The target is a DUF3558 domain-containing protein from Micromonospora.

Target sequence: MTGSQRLTRLLAVIAGALCGLTACTGEPDPPRAPTTPAPSASTAASPTWPPPRPTIRTSEEACGGSTFNPRAVRPYNPDGPAYAGAPIHLTALFVMHPYASRELESELPGEWQPQWQPGMYPEQHTQLVACEYFDDEYPSKKVETCTYTTSTGGKKTAELRSARFIYRIFEARTGKQVGRFTLLGRVNSCPAIAYGAAGGVYYQLVLTEELTAKLRPLVMARRPG

Starting minibinder sequence: QRIFFTPEEFEEFLKEAEKEFLERGDFKSAEEIIDRKKAIEDNPDDEEIRRFIEELLKKLGLI

This is the structural model for those sequences.
């Protein structure tokens, strides 16, 4: 199948007119500059054999579950750096609800996140854990009816509903909560793509800019120690 | 434009998108399709799939 036929098939799936742009600037995206040093084995003599088990915990443990339970919170990395010293305080974002992907929901600025490397755990340098929870107490209301076209020309609908999200920020080393705020979802358009749950519900997501602004005082603070 | 995808359409889309990224020389995106397809098969999540489709369409310049 040629590239032209492949684009035609992709367009048939989308059922849309192509305006002539194919994201074909001819350059691969430049590699993302490392914004943080990867965890380095620069000092690692193997300490003993066999190696100790990792102490890094799951996102559910670090965030106290999808329904927040303060007694269930565990330190994300008890052997890691304290939330101390000069910025930038490396931060992991975890989503504790089913309405968006836990690992796909939002992107913090790259310089706030450890870069993945083979054989290296980004978690080893994480100082802050930000947990996003869906606020079940918020009186969600319908914002819009979303209408979607199927590949056969039929129609399916869903609702876009308002939402509020709770954020709790923990020191990765101790599990101590160091911040809390709420944000309303402000994405005011239906998703361009629907899948699987046609006729279901989508929630207005938080704008990355607003989340970043709320986190910045914690991430960029100069800390004692 | 707002488009609904079935699971069969999603699988076909991934195959075509991978081929297109390879033809463009975008090997990172093609490799990501392989990696995330495996993760999705292990723990399917409709919202993850929806966002992945949207992300790929944006990279392809189709939305």
């Amino acid at each position: 199948m040629t590239g032209s036929q492949r684009l035609t098939r992709l367009l048939a799936v989308i059922a849309g007119a192509l305006c002539g742009l194919t994201a074909c600037t001819g350059e691969p995206d430049p590699p993302r500059a490392p914004t943080t040093p990867a965890p380095s084995a620069s000092t690692a003599a193997s300490p003993t054999w066999p190696p100790p088990r990792p102490t890094i915990r799951t996102s559910e443990e670090a965030c106290g579950g999808s329904t927040f339970n303060p007694r269930a919170v565990r330190p994300y990395n008890p052997d890691g750096p304290a939330y101390a010293g000069a910025p930038i305080h490396l931060t992991a974002l975890f989503v504790m609800h089913p309405y968006a992907s836990r690992e796909l929901e939002s992107e913090l600025p790259g310089e706030w996140q450890p870069q993945w490397q083979p054989g290296m755990y980004p978690e080893q340098h994480t100082q802050l854990v930000a947990c996003e929870y869906f606020d079940d107490e918020y009186p969600s209301k319908k914002v819009e009816t979303c209408t979607y076209t199927t590949s056969t020309g039929g129609k399916k609908t869903a609702e876009l509903r308002s939402a509020r999200f709770i954020y709790r920020i923990f020191e990765a080393r101790t599990g101590k909560q160091v911040g809390r705020f709420t944000l309303l979802g402000r994405v005011n358009s239906c998703p361009a793509i629907a899948y699987g749950a046609a006729g279901g519900v989508y929630y207005q997501l938080v704008l990355t800019e607003e989340l970043t602004a709320k986190l910045r005082p914690l991430v960029m603070a100069r800390r004692p120690g | 434009q707002r488009i609904f995808f079935t699971p069969e359409e999603f699988e076909e889309f991934l195959k075509e998108a991978e081929k297109e990224f390879l033809e463009r020389g975008d090997f990172k995106s093609a490799e990501e399709i392989i990696d995330r397809k495996k993760a999705i098969e292990d723990n399917p999540d409709d919202e993850e799939i929806r966002r992945f489709i949207e992300e790929l369409l944006k990279k392809l310049g189709l939305i």

All the structures and binding outcomes here are computed, and none is measured.

The first design is Arg2Glu/Glu9Lys. In the starting binder, our initial baseline, Arg2 sits on the strand, salt-bridging to target Glu144, lying against Tyr148 and Cys190, and pairing its backbone with Thr149. Binder Glu9, in the first helix, hydrogen-bonds to target Ser151. The predicted consequence is greatly weakened binding. No reliable pose emerges, but repulsion between the new Glu2 and target Glu144 is a plausible cause.

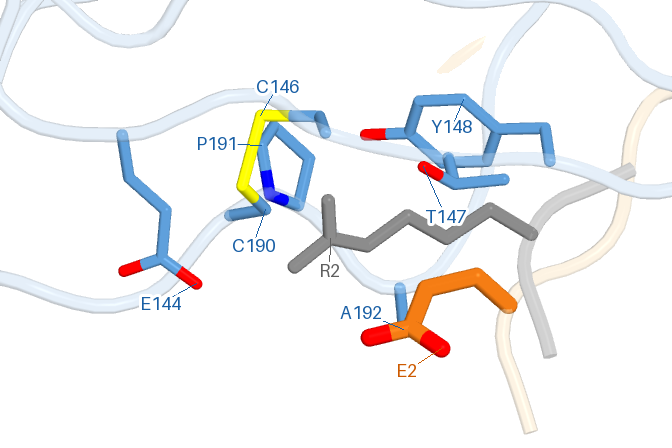
Arg2Glu, with the old side chain in gray, the new one in orange, and target residues including Glu144, Tyr148 and Cys190 in blue. These views use one predicted model apiece and draw its polar contacts as dashes; the text goes by what most predictions agree on, which may be fewer bonds.

Glu20Gln/Glu23Val neutralizes two first-helix residues that salt-bridge to target Arg6, with Glu20 also touching target Leu7. Against the target, this design is predicted to perform about on par with the baseline, which stays. The binder shifts, bringing Gln20 against target Leu18 and leaving Val23 without a lasting partner. Those salt bridges appear dispensable.

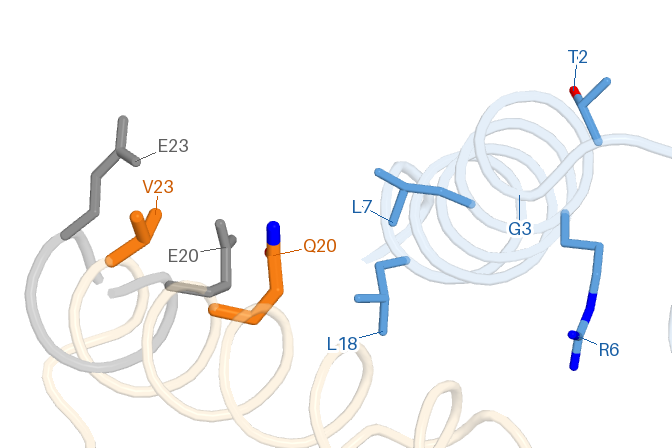
Glu20Gln/Glu23Val, shown with target Arg6, Leu7 and Leu18.

Arg2Glu/Pro7Ile combines the charge reversal beside target Glu144 with an edit in the first helix, where Pro7 rests on target Tyr195. This binder is expected to bind far less avidly than the baseline. Again it cannot be placed with confidence. Suspicion falls on the shared Arg2Glu, although that edit is not tested alone.

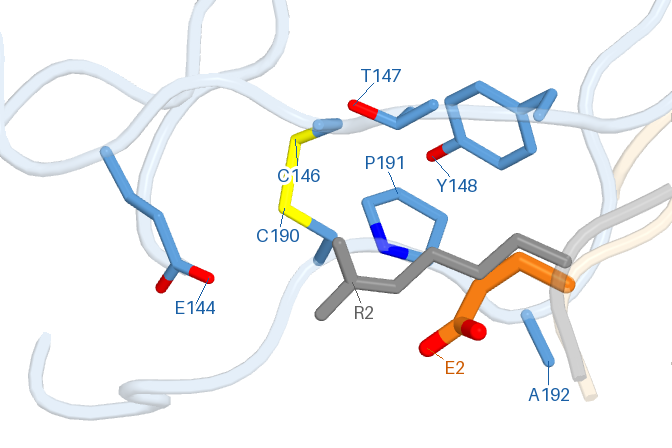
Arg2Glu among target Glu144, Tyr148 and Cys190.

Next comes Ile3Phe/Glu9Phe. On the strand, Ile3 touches target Ile14 and makes backbone hydrogen bonds with Ala192 and Ala194, while binder Glu9 bonds to target Ser151. Seemingly, the modelled affinity is higher, and this becomes the baseline. In a shifted pose, Phe3 keeps the backbone bonds and leans on target Ile193, Phe9 meets target Leu18 and Ser151, and binder Phe5 gains a backbone bond to target Gly196. Extended strand pairing and new hydrophobic packing may explain the gain, which belongs to the edits jointly.

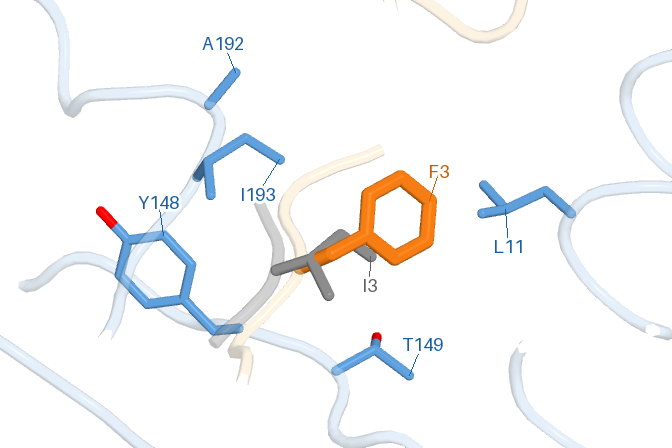
Ile3Phe with target Tyr148, Ala192 and Ile193, the old binder superposed on the new pose.

In Glu20Pro/Ile49Phe, the outgoing Glu20 now lies against target Leu10, and Ile49, in the third helix, against target Tyr195. Modelled in complex with the target, the design looks like a weaker binder. Pro20 touches target Leu7 and Phe49 spreads across target Ile193 to Tyr195, but the binder moves and loses its backbone bond to Gly196. Proline may distort the helix, or the larger ring may displace the strand.

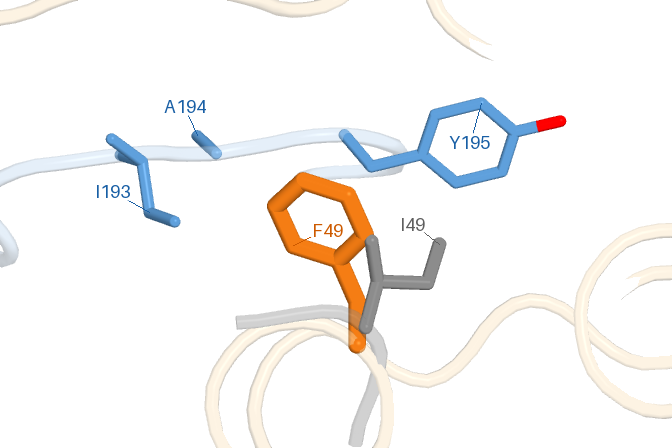
Ile49Phe with target Ile193, Ala194 and Tyr195, the old binder superposed on the new pose.

Phe9Glu/Asp35Glu restores glutamate where Phe9 contacts target Leu18 and Ser151, and lengthens second-helix Asp35, which has no stable target contact. When it comes to this pair, predicted binding gets worse. Glu9 still reaches target Leu18 and hydrogen-bonds to Ser151, while binder Glu35 remains unengaged. Position 9 is thus the likelier cause, perhaps because a flexible glutamate costs more to hold in place.

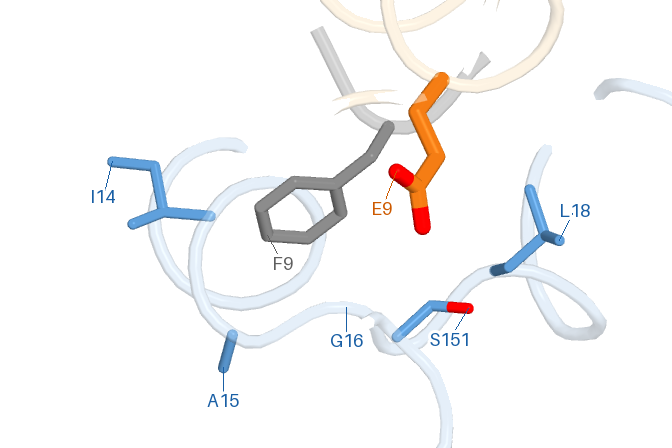
Phe9Glu, shown with target Ile14, Leu18 and Ser151.

Phe3Ile/Phe4Ile replaces two strand aromatics. Phe3 contacts target Ile193, and Phe4 lies among target Tyr148, Thr150, Lys156, Ala194 and Gly196, its backbone paired with Thr149. The computed consequence is much weaker binding. Both isoleucines keep their backbone bonds, but the pose shifts, Ile3 faces target Ile14, Ala17 and Leu18, and binder Arg50 loses its hydrogen bond to target Ile193 and its packing against Tyr195 and Tyr202. Isoleucine suits a strand, so the rings probably contribute through shape, helping seat the whole binder.

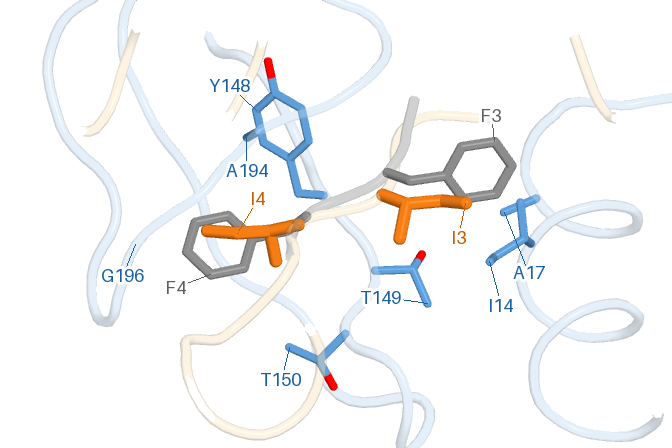
Phe3Ile/Phe4Ile among target Ile14, Tyr148, Thr150 and Ala194.

Phe3Lys/Phe4Leu revisits those positions, putting a charge where the binder meets target Ile193 and a smaller hydrophobe beside target Thr150 and Lys156. Against the target, it is predicted to perform far worse than the baseline. There is no trustworthy pose to inspect, though burying lysine in such nonpolar surroundings would probably be costly.

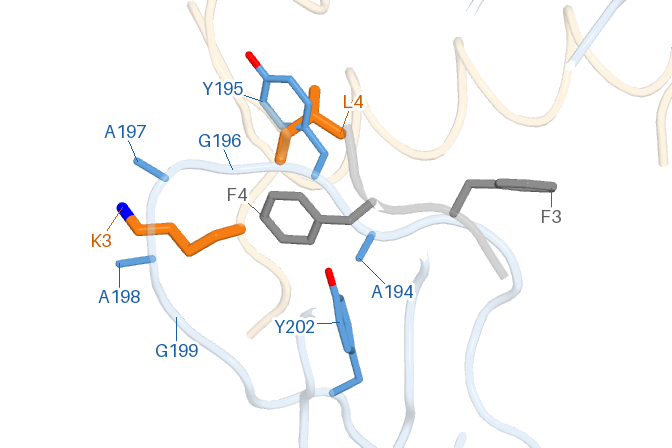
Phe3Lys/Phe4Leu laid onto the baseline pose, with target Ala194, Tyr195 and Gly196.

Arg2Trp/Leu62Val replaces the partner of target Glu144 and shortens a C-terminal loop residue that touches target Leu7 and Leu11. By prediction, this binder should bind less avidly than the baseline. In the altered pose, Trp2 keeps the backbone bond to target Thr149 and touches Ala192, while Val62 meets target Leu11 and Ile14. The missing salt bridge is a likely reason, consistent with both Arg2Glu designs.

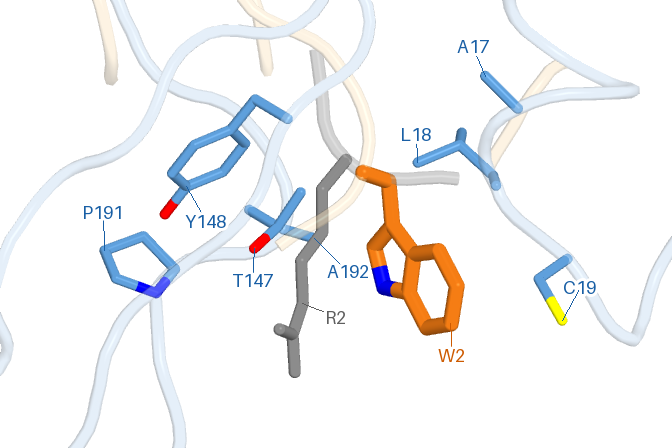
Arg2Trp, shown with target Tyr148, Pro191 and Ala192.

Phe4Asn/Phe10Trp puts a small amide in the site lined by target Tyr148, Thr150 and Lys156, and enlarges a first-helix ring that rests on target Tyr195. The computed affinity is seemingly far lower than the baseline's. No dependable pose results, so contacts cannot say why. Asparagine may leave the site underfilled, and tryptophan may add crowding.

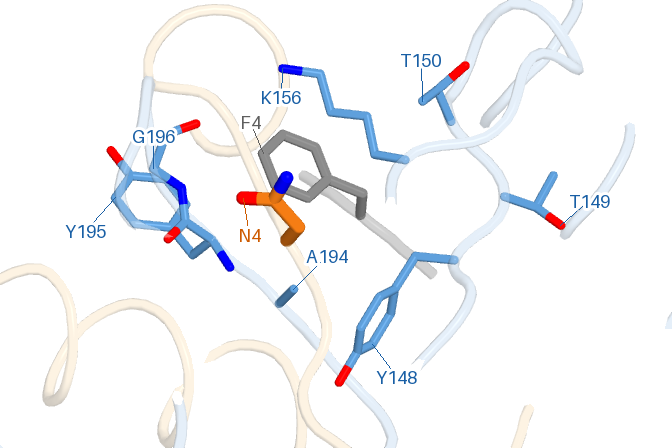
Phe4Asn laid onto the baseline pose, with target Tyr148, Thr150 and Lys156.

Phe4Leu/Asp46Trp places leucine in that same site and replaces third-helix Asp46, another neighbor of target Tyr195. Modelled with the target, it appears to be a weaker binder. Leu4 retains the ring's partners and Trp46 still touches target Tyr195, yet binder Phe3 leaves target Ile193 and binder Arg50 loses its hydrogen bond there. The resemblance to the isoleucine design suggests that an aliphatic residue at position 4 seats the binder less well.

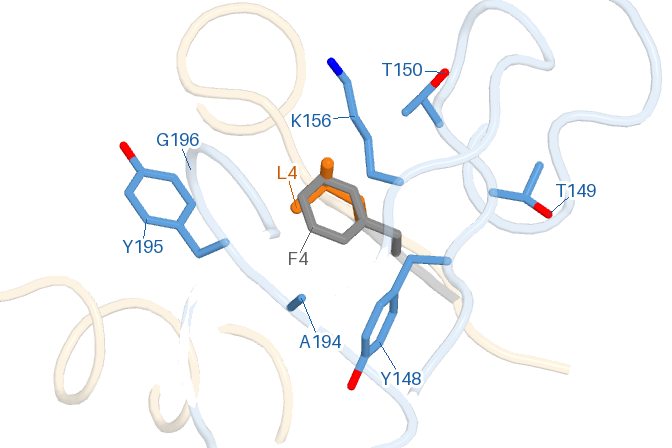
Phe4Leu among target Tyr148, Thr150, Lys156 and Ala194.

Arg51Ala/Glu54Asp shortens two third-helix residues: Arg51 only grazes target Leu104, and Glu54 lies against target Ile193. Now, with these edits, predicted binding gets worse. Ala51 remains marginal and Asp54 touches both target residues, but binder Arg50 again loses its bond to the backbone of target Ile193. That loss may matter, as may aspartate's poorer fit to a helix.

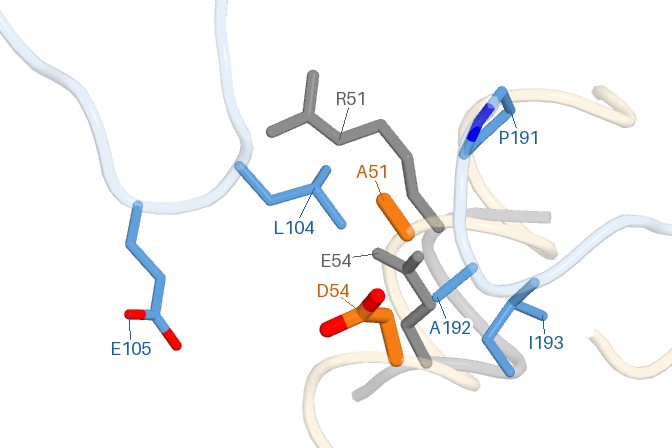
Arg51Ala/Glu54Asp, shown with target Leu104, Ala192 and Ile193.

Phe9Asp/Ile63Leu exchanges the ring beside target Leu18 and Ser151 for a short acid, and alters the terminal residue, which has no persistent target contact. The predicted consequence is strengthened binding, and both edits enter the baseline. Asp9 hydrogen-bonds to target Ser151, Leu63 and binder Arg2 reach target Ala192, and binder Glu47 meets target Tyr99. A compact polar contact and extra packing may together outweigh the new approach of binder Glu48 to the like-charged target Glu103.

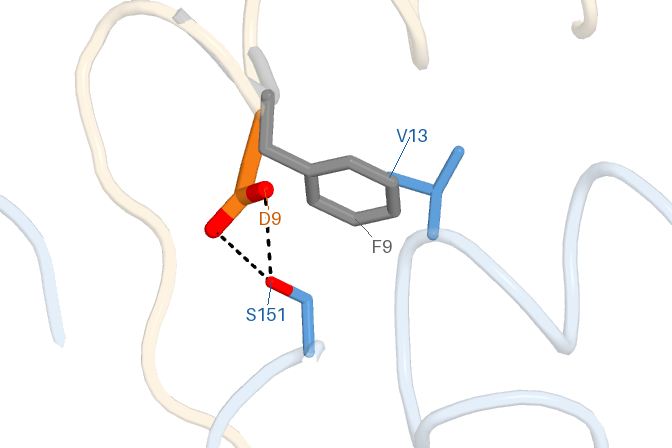
Phe9Asp with target Val13 and Ser151, the old binder superposed on the new pose.

Glu47Lys/Arg51Lys edits the third helix where it faces a target loop, with Glu47 against that loop's Tyr99 and Ala100 and Arg51 against its Ser101. The design performs far worse than the baseline in the prediction. The binder shifts, Lys47 retains only target Ala100, Lys51 moves to target Leu104, and binder Arg50 leaves target Pro191. Reversing a charge one turn from Arg50 may unsettle this patch, though the edits cannot be separated.

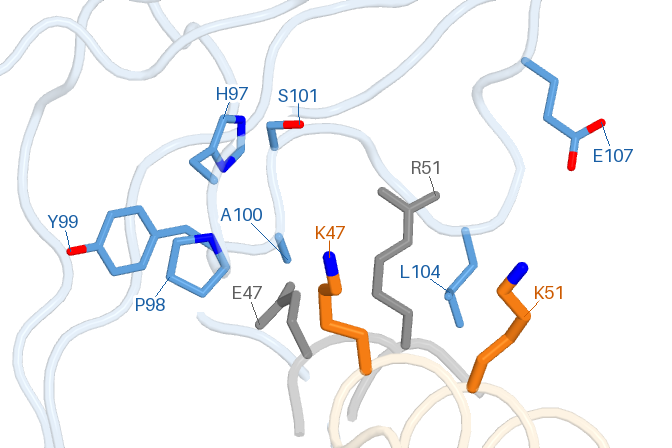
Glu47Lys/Arg51Lys, shown with target Tyr99, Ala100, Ser101 and Leu104.

Asp9Glu/Ile33Val lengthens the acid bonded to target Ser151 and trims a second-helix residue with no regular target partner. This binder is expected to bind less avidly than the baseline. Glu9 keeps the hydrogen bond, but the pose moves and binder Phe3 loses a contact it has in the baseline with target Ile14. The longer acid may nudge the binder out of position, or Val33 may loosen its fold.

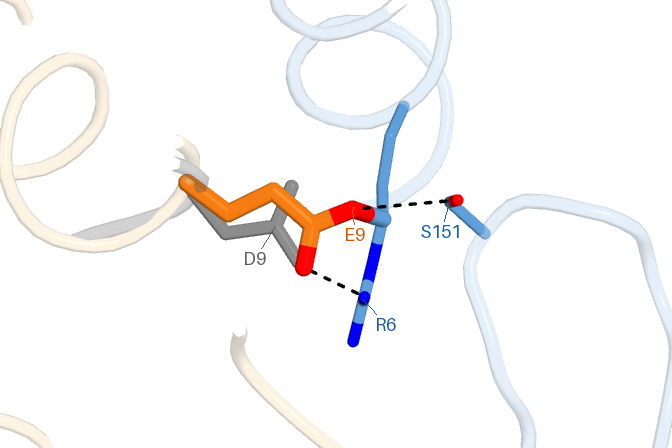
Asp9Glu with target Arg6 and Ser151, the old binder superposed on the new pose.

The best design overall carries Ile3Phe/Glu9Asp/Ile63Leu. It is predicted to bind far better than the starting binder, with a confidently modelled interface.

Final sequence: QRFFFTPEDFEEFLKEAEKEFLERGDFKSAEEIIDRKKAIEDNPDDEEIRRFIEELLKKLGLL

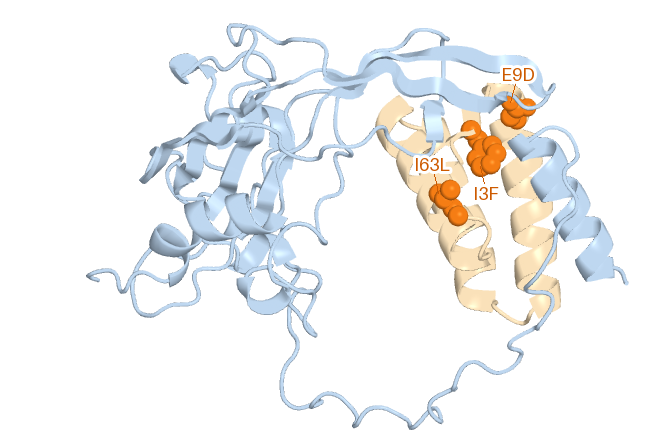
The whole final complex, with the target pale blue, the binder pale orange, and the side chains that differ from the start as orange spheres.

For this target, the predictions favor a binder strand, residues 2 to 5, whose backbone pairs with target Thr149, Ala192, Ala194 and Gly196. They favor arginine at position 2, facing target Glu144, and phenylalanine at 3 and 4, the former against target Ile14 and Ile193 and the latter by Thr150 and Lys156. At binder position 9, designs with aspartate or phenylalanine outrank those with glutamate, and the best combines Asp9 at target Ser151 with Leu63 at target Ala192. In the third helix, the preferred arrangement retains Glu47, Arg51 and Glu54 and keeps Arg50 bonded to the backbone of target Ile193, while binder Pro7, Phe10, Asp46 and Ile49 surround target Tyr195. The salt bridges to target Arg6 seem optional.

The predictions disfavor designs that remove the positive charge at binder position 2, put nonaromatic residues at 3 or 4, introduce proline at 20, place lysines at 47 and 51, or add bulk around target Tyr195. Because every design changes two residues at once, each single-position preference remains an inference.